The target is a DUF6673 domain-containing protein. The binder, a nanobody, sits on a mostly helical, glutamate-rich surface and an adjoining loop.

Target sequence: MSLFKYGDLEREIDFTDVEFLENLDEAKELIKEEAAQVPKVGKTADIIRAQCQCYFNFFDRVIGEGAHEEMFGGKTSLNACLNATDALLASENKEADKLNQKYGNYTVQQHGNRQQRRKYDKNNRNKNRGNGTYYNGNR

Starting nanobody: EVQLVESGGGLVQPGRSLTLSCAASGFNLRFAKVGWYRQAPGKQRELVAAISSRRTEYADSVKGRFTISRDNAKNSIYLQMNSLRPEDTALYYCAAALSLKGRMKYWGQGTQVTVSS

Folding the sequences together gives this model.
């Protein structure tokens, strides 16, 4: 178990739990797909807001409903989102290092971008073409 | 506003089949964990089946008889219930959450399934 802290959020996370790791992998795939739907043309603030929403959804998926509100305090900042992602990866790597020190032969490491690319369901998103007016609701 | 609306419940004889539907509005089911729960009188609500982007899950009591599916174009999920038994009698709820961890956040009103001679 490791204590993950960002903003006002503090949560104990077991980075060795299989269900958590499977949830993390699925969330990584989903953020890629959502990010691909972010408009490429428009006002910079609107594009950044949409990008940030992808990260808000990611953290709520992985940590729990409402986690992004505790983490970001109502700010919509892409840098804050990226920094929070780096903090999560650092916590994951720190736990892997602790396991390696204790057991020597049981190393759990996750190469985020490489593993993300392997799990990325690339370019079959034609099924994303529905008229899909979508509210990511009031929270 | 998020809404989940179930349909397809009814009275059926043992051994027959029934399909439940759940239509969602106010969010995209493709990016959610969604599922079916049921509650029989005097019993606790229990998971029947759930589906997320990459995974499906079934209660042991329904494996091989029930199939959950999702139609992203219709923003809907379905539960195909085959070989129905009297013990499948319950109020069936559609439920959804953004979070992959923990309990479901949004619930439908439920649709009654009664399996009786």
């Amino acid at each position: 178990m490791s204590l993950f802290k960002y903003g006002d959020l503090e949560r104990e996370i077991d980075f060795t739990d299989v269900e958590f790791l499977e949830n993390l992998d699925e969330a990584k795939e989903l953020i890629k797909e959502e990010a691909a739907q972010v408009p490429k043309v428009g006002k910079t603030a609107d594009i950044i807001r949409a990008q940030c929403q992808c990260y808000f959804n990611f953290f709520d998926r992985v940590i729990g409903e409402g986690a992004h509100e505790e983490m970001f305090g109502g700010k919509t900042s892409l840098n804050a989102c990226l920094n929070a992602t780096d903090a999560l990866l650092a916590s994951e790597n720190k736990e892997a290092d602790k396991l390696n020190q204790k057991y020597g032969n049981y190393t759990v490491q996750q190469h985020g971008n490489r593993q993300q690319r392997r799990k990325y369901d690339k370019n079959n998103r034609n099924k994303n073409r529905g008229n899909g007016t979508y509210y990511n609701g009031n929270r | 506003e998020v809404q989940l609306v179930e349909s397809g419940g009814g009275l059926v004889q043992p051994g027959r089949s029934l399909t439940l539907s759940c239509a969602a509005s106010g969010f995209n089911l493709r990016f959610a964990k969604v599922g079916w729960y049921r509650q029989a009188p005097g019993k606790q609500r229990e998971l029947v089946a759930a589906i997320s982007s990459r995974r499906t899950e079934y209660a042991d009591s329904v494996k091989g008889r029930f199939t959950i599916s999702r139609d992203n174009a219709k923003n809907s999920i379905y539960l195909q219930m085959n070989s129905l038994r009297p013990e499948d009698t319950a109020l069936y709820y559609c439920a959804a959450a953004l979070s992959l961890k923990g309990r479901m956040k949004y619930w439908g009103q439920g649709t009654q399934v009664t399996v009786s001679s």

The site spans target residues E22 to Q37 and N57 to E65. Numbering is sequential along each chain and follows no antibody scheme. All structures and effects on binding described here are computed, not measured. Each trial makes one replacement in the working design, the best variant so far, and is compared with it.

Trial 1 makes S99H in CDR3, where serine lies against target G64 and E65 and hydrogen-bonds to E65 and the D60 backbone. Predicted affinity decreases sharply. The variant cannot be placed reliably on the target, perhaps because histidine is too large to sit so near the loop.

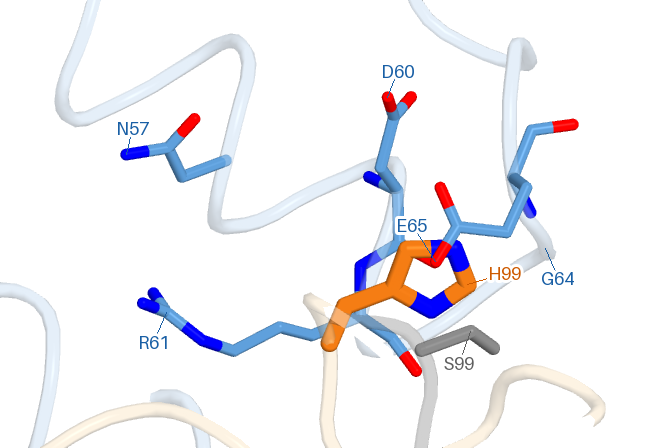
S99H overlaid on the earlier pose near target D60, G64 and E65, with the old side chain gray, the new one orange and target residues blue. Only one of the repeated predictions is pictured each time, with dashes for its possible hydrogen bonds; the text counts only contacts that most of the models share.

Trial 2, S53R, changes a CDR2 serine that touches target E26 and L30 and bonds to E26 through its backbone. The variant is predicted to bind much more weakly. No dependable pose emerges, which suggests that arginine fits poorly here despite the nearby negative charge.

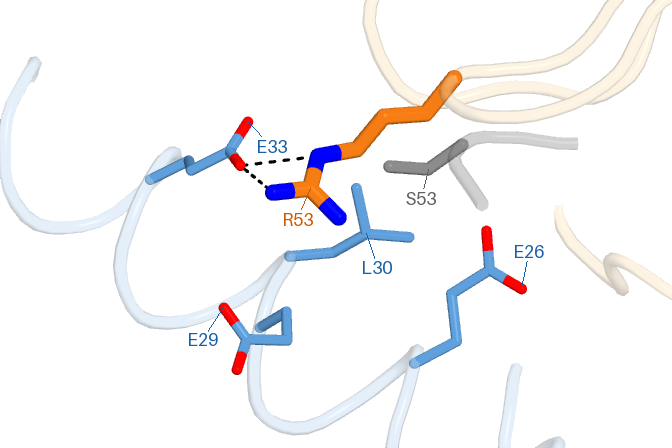
S53R beside target E26, E29, L30 and E33.

In trial 3, R103P replaces a CDR3 arginine with no lasting target contact. Predicted affinity increases, and P103 enters the working design. Proline also stays clear of the target, and binder S99 loses its bond to the target D60 backbone. The contacts do not explain the gain, though proline may restrict CDR3 to a useful shape.

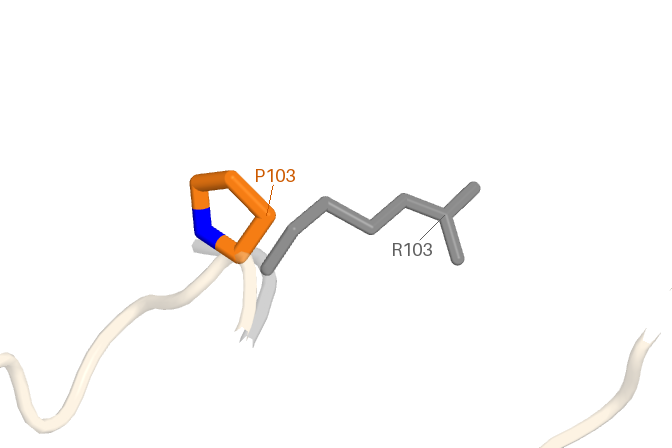
R103P, with no target residue close enough to draw.

Trial 4 tests S52F at a CDR2 serine that hydrogen-bonds to target E26. The modelled interaction gets much weaker, and the binder's placement becomes uncertain. Phenylalanine cannot donate that bond, and its ring probably crowds the glutamate.

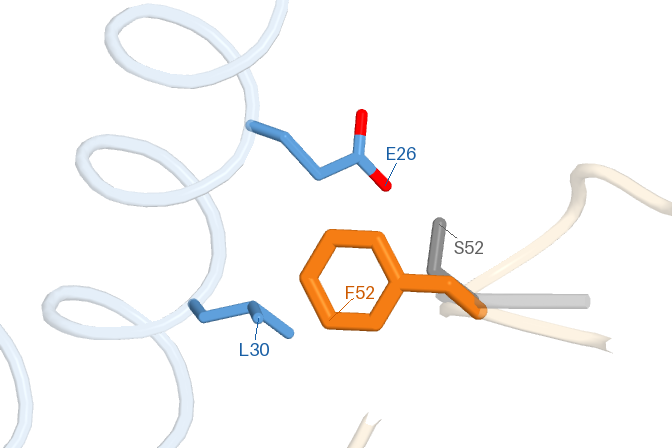
S52F beside target E26 and L30.

L98E, in trial 5, alters a CDR3 leucine that rests on target N57 and R61 while its backbone bonds to E65. A large decrease in predicted affinity follows, with no trustworthy pose. Glutamate could in principle pair with target R61, but it likely sacrifices nonpolar packing and is repelled by D60 and E65.

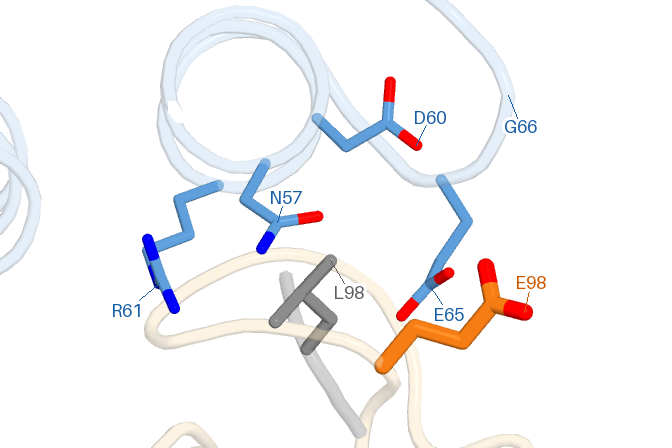
L98E overlaid on the earlier pose near target N57, D60, R61 and E65.

Trial 6 introduces R54H in CDR2, where arginine lies along target E26 and E29 and makes a backbone hydrogen bond to E26. Predicted binding is far weaker. The model settles on no clear arrangement, plausibly because a shorter, mostly neutral histidine complements these acids poorly.

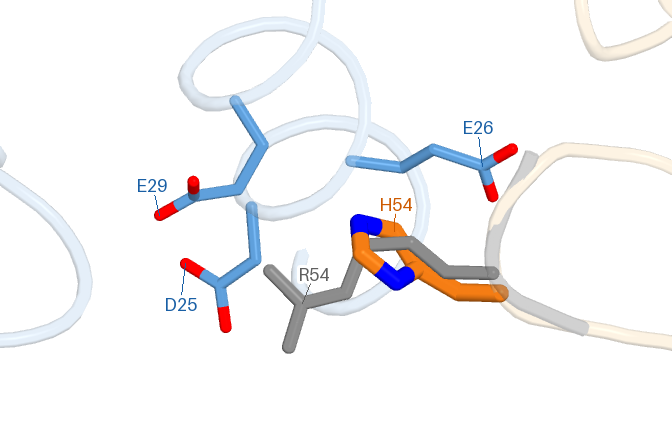
R54H beside target D25, E26 and E29.

Trial 7 is K101R. In the working design, this CDR3 lysine touches target I63 and hydrogen-bonds to its backbone. Predicted affinity decreases. Arginine only grazes target D17, E19 and N23, and binder R54 loses contact with target E29. Since the charge is unchanged, lysine's particular fit at the I63 backbone seems to matter.

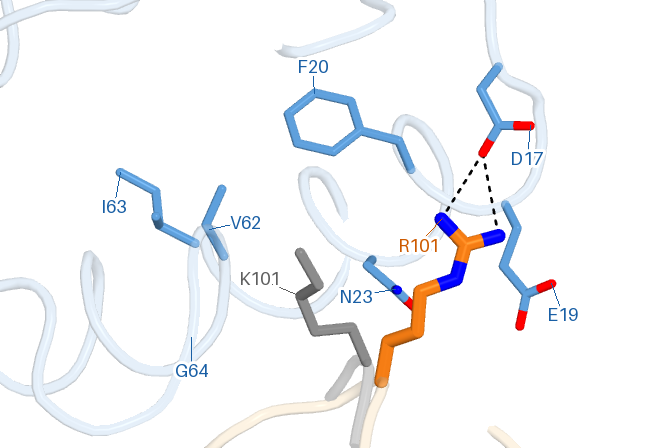
K101R among target D17, E19, N23 and I63.

Trial 8, S52Y, returns to the serine that bonds to target E26. This variant is expected to bind much more weakly, and its position on the target is unresolved. Tyrosine has a hydroxyl but holds it much farther out, so both aromatic replacements point to a need for a compact donor.

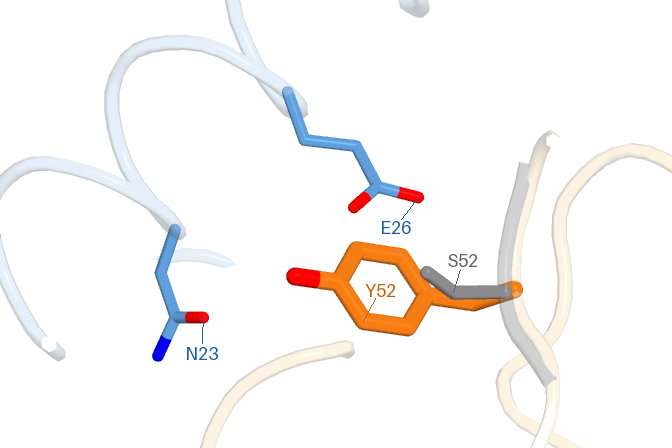
S52Y overlaid on the earlier pose near target N23 and E26.

In trial 9, A97V enlarges a CDR3 alanine that just brushes target E65. The modelled interaction weakens greatly. Valine makes equally little contact, but binder L98 and S99 both lose their backbone bonds to E65. Binder S53 also leaves target L30, while S99 regains its bond to target D60. The branched side chain may push the neighboring backbone out of alignment.

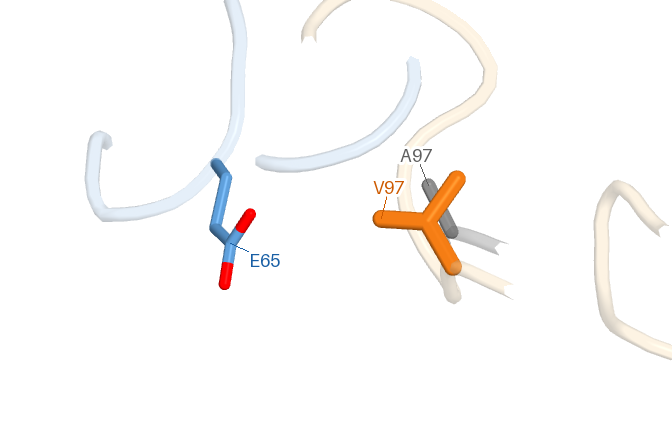
A97V beside target E65.

Trial 10 makes V34S at a CDR1 valine that has no persistent contact with the target. The variant is predicted to bind more tightly, so S34 joins P103 in the working design. Serine makes no steady contact either, but binder R54 gains a salt bridge to target E33 as binder F31 stops touching that glutamate. The effect is probably indirect, through the positioning of CDR1 and CDR2.

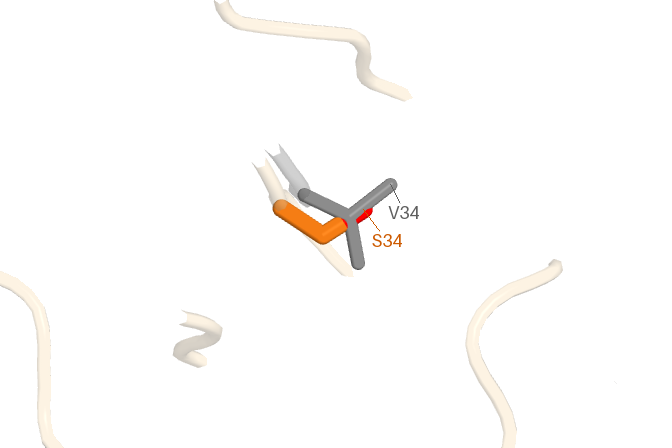
V34S, with no target residue within drawing distance.

Trial 11, S53G, removes the side chain of a serine that meets target L30 and bonds through its backbone to E26. Predicted affinity falls steeply, and no reliable complex is obtained. Glycine offers L30 less surface and may leave CDR2 too flexible.

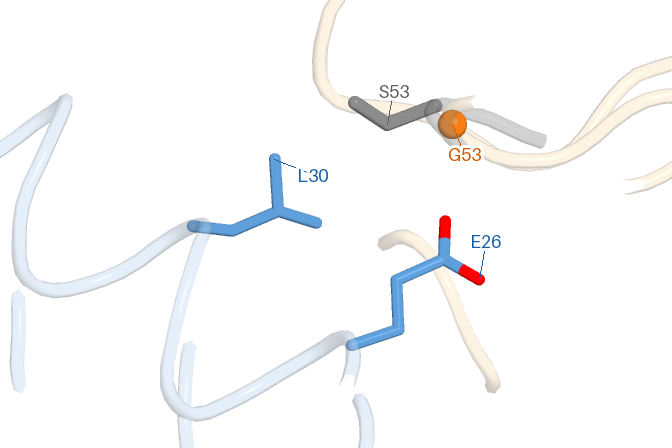
S53G overlaid on the earlier pose near target E26 and L30.

Trial 12 tests R55F in CDR2. The arginine lies across target E22, N23 and E26, forming salt bridges with both glutamates and a hydrogen bond with N23. The modelled interaction becomes far weaker. Phenylalanine finds no steady partner and the binder shifts, gaining some contacts but losing those of its R30, F31 and S52 with target E33, L30 and E26, respectively. The paired salt bridges appear to anchor the binding orientation.

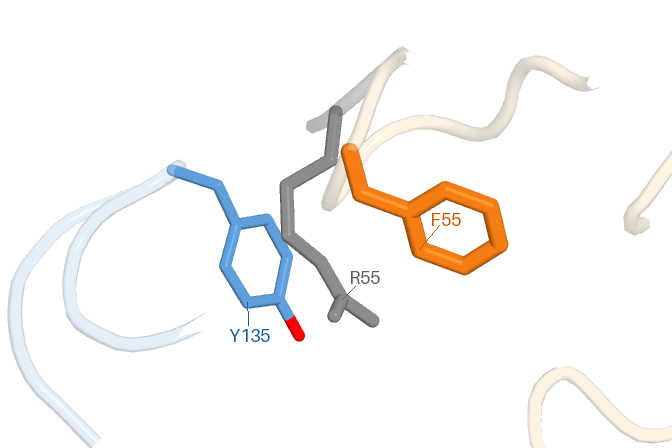
R55F with target Y135, the earlier binder overlaid on the new pose.

In trial 13, L98H replaces the leucine that contacts target N57 and R61 and bonds through its backbone to E65. Much weaker binding is predicted, without a well-defined pose. Taken with L98E, this suggests that the position needs a nonpolar side chain against the hydrocarbon portion of target R61.

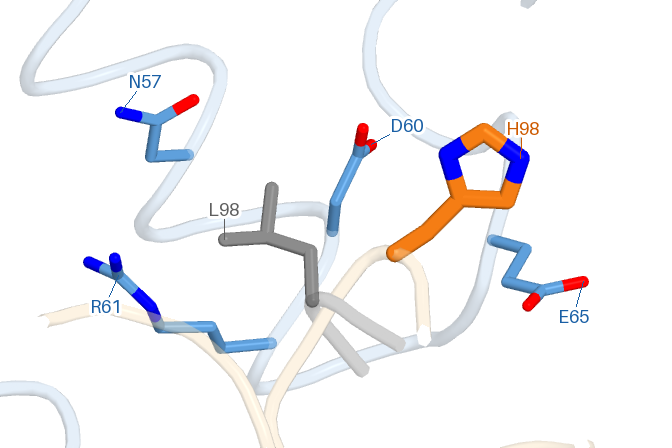
L98H beside target N57, D60, R61 and E65.

Trial 14 makes S53I at the serine contacting target E26 and L30. Predicted affinity decreases by a wide margin. Isoleucine touches both residues and keeps the backbone bond, but binder R54 loses its bonds to target E26 and E33, and binder K101 loses its bond to target I63. With arginine and glycine also disfavored, serine may be the size that supports the loop without displacing its neighbors.

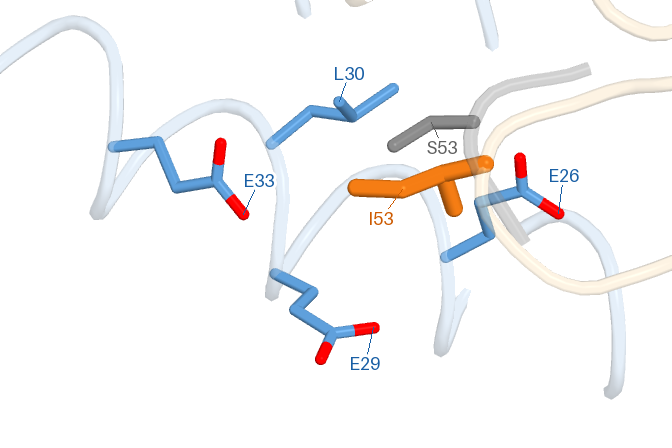
S53I beside target E26, E29, L30 and E33.

R30K, in trial 15, exchanges a CDR1 arginine that forms a salt bridge with target E33. Predicted affinity is essentially unchanged, and the working design keeps R30. Lysine makes the same bridge, while binder F31 regains contact with E33 and binder R54 loses its bridge to it. Either positive side chain seems adequate here.

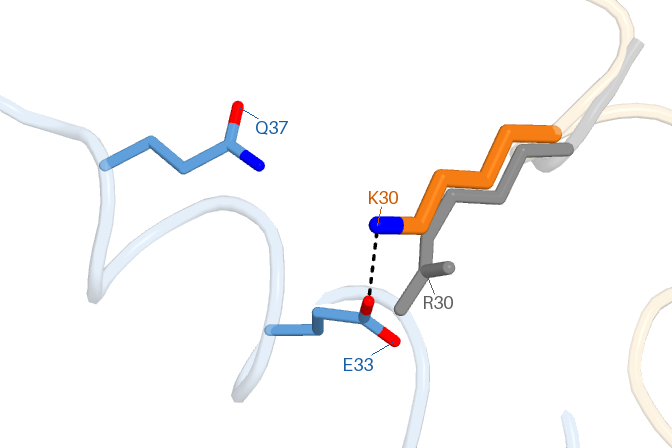
R30K beside target E33 and Q37.

The best design overall carries V34S and R103P. It is predicted to bind much more tightly than the starting nanobody, with moderate confidence in the modelled interface.

Final nanobody: EVQLVESGGGLVQPGRSLTLSCAASGFNLRFAKSGWYRQAPGKQRELVAAISSRRTEYADSVKGRFTISRDNAKNSIYLQMNSLRPEDTALYYCAAALSLKGPMKYWGQGTQVTVSS

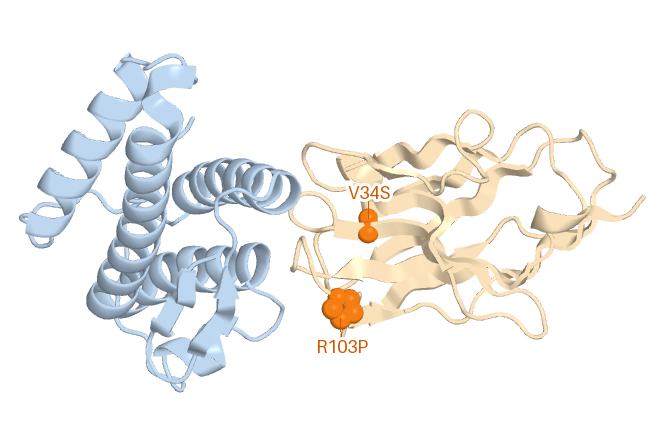
The final complex, with the target pale blue, the binder pale orange and the V34S and R103P side chains as orange spheres.

Against this target, the predictions favor positive side chains facing the acidic helix: arginine at binder position 55 for target E22 and E26, arginine at 54 for E26 and E33, and arginine or lysine at 30 for E33. Beside these they favor serine at binder positions 52 and 53, close against target E26 and L30. In CDR3, they prefer leucine at 98 against target N57 and R61, serine at 99, backbone bonds from both to target E65, and lysine at 101 reaching the target I63 backbone. Binder F31, L100 and K105 also line the interface, although no trial varies them.

Among positions with little or no direct contact, the predictions favor serine at 34, alanine at 97 and proline at 103. They disfavor added bulk at 52, 53, 97 and 99, glycine at 53, polar replacements at 98, arginine at 101, and rings in place of the arginines at 54 and 55.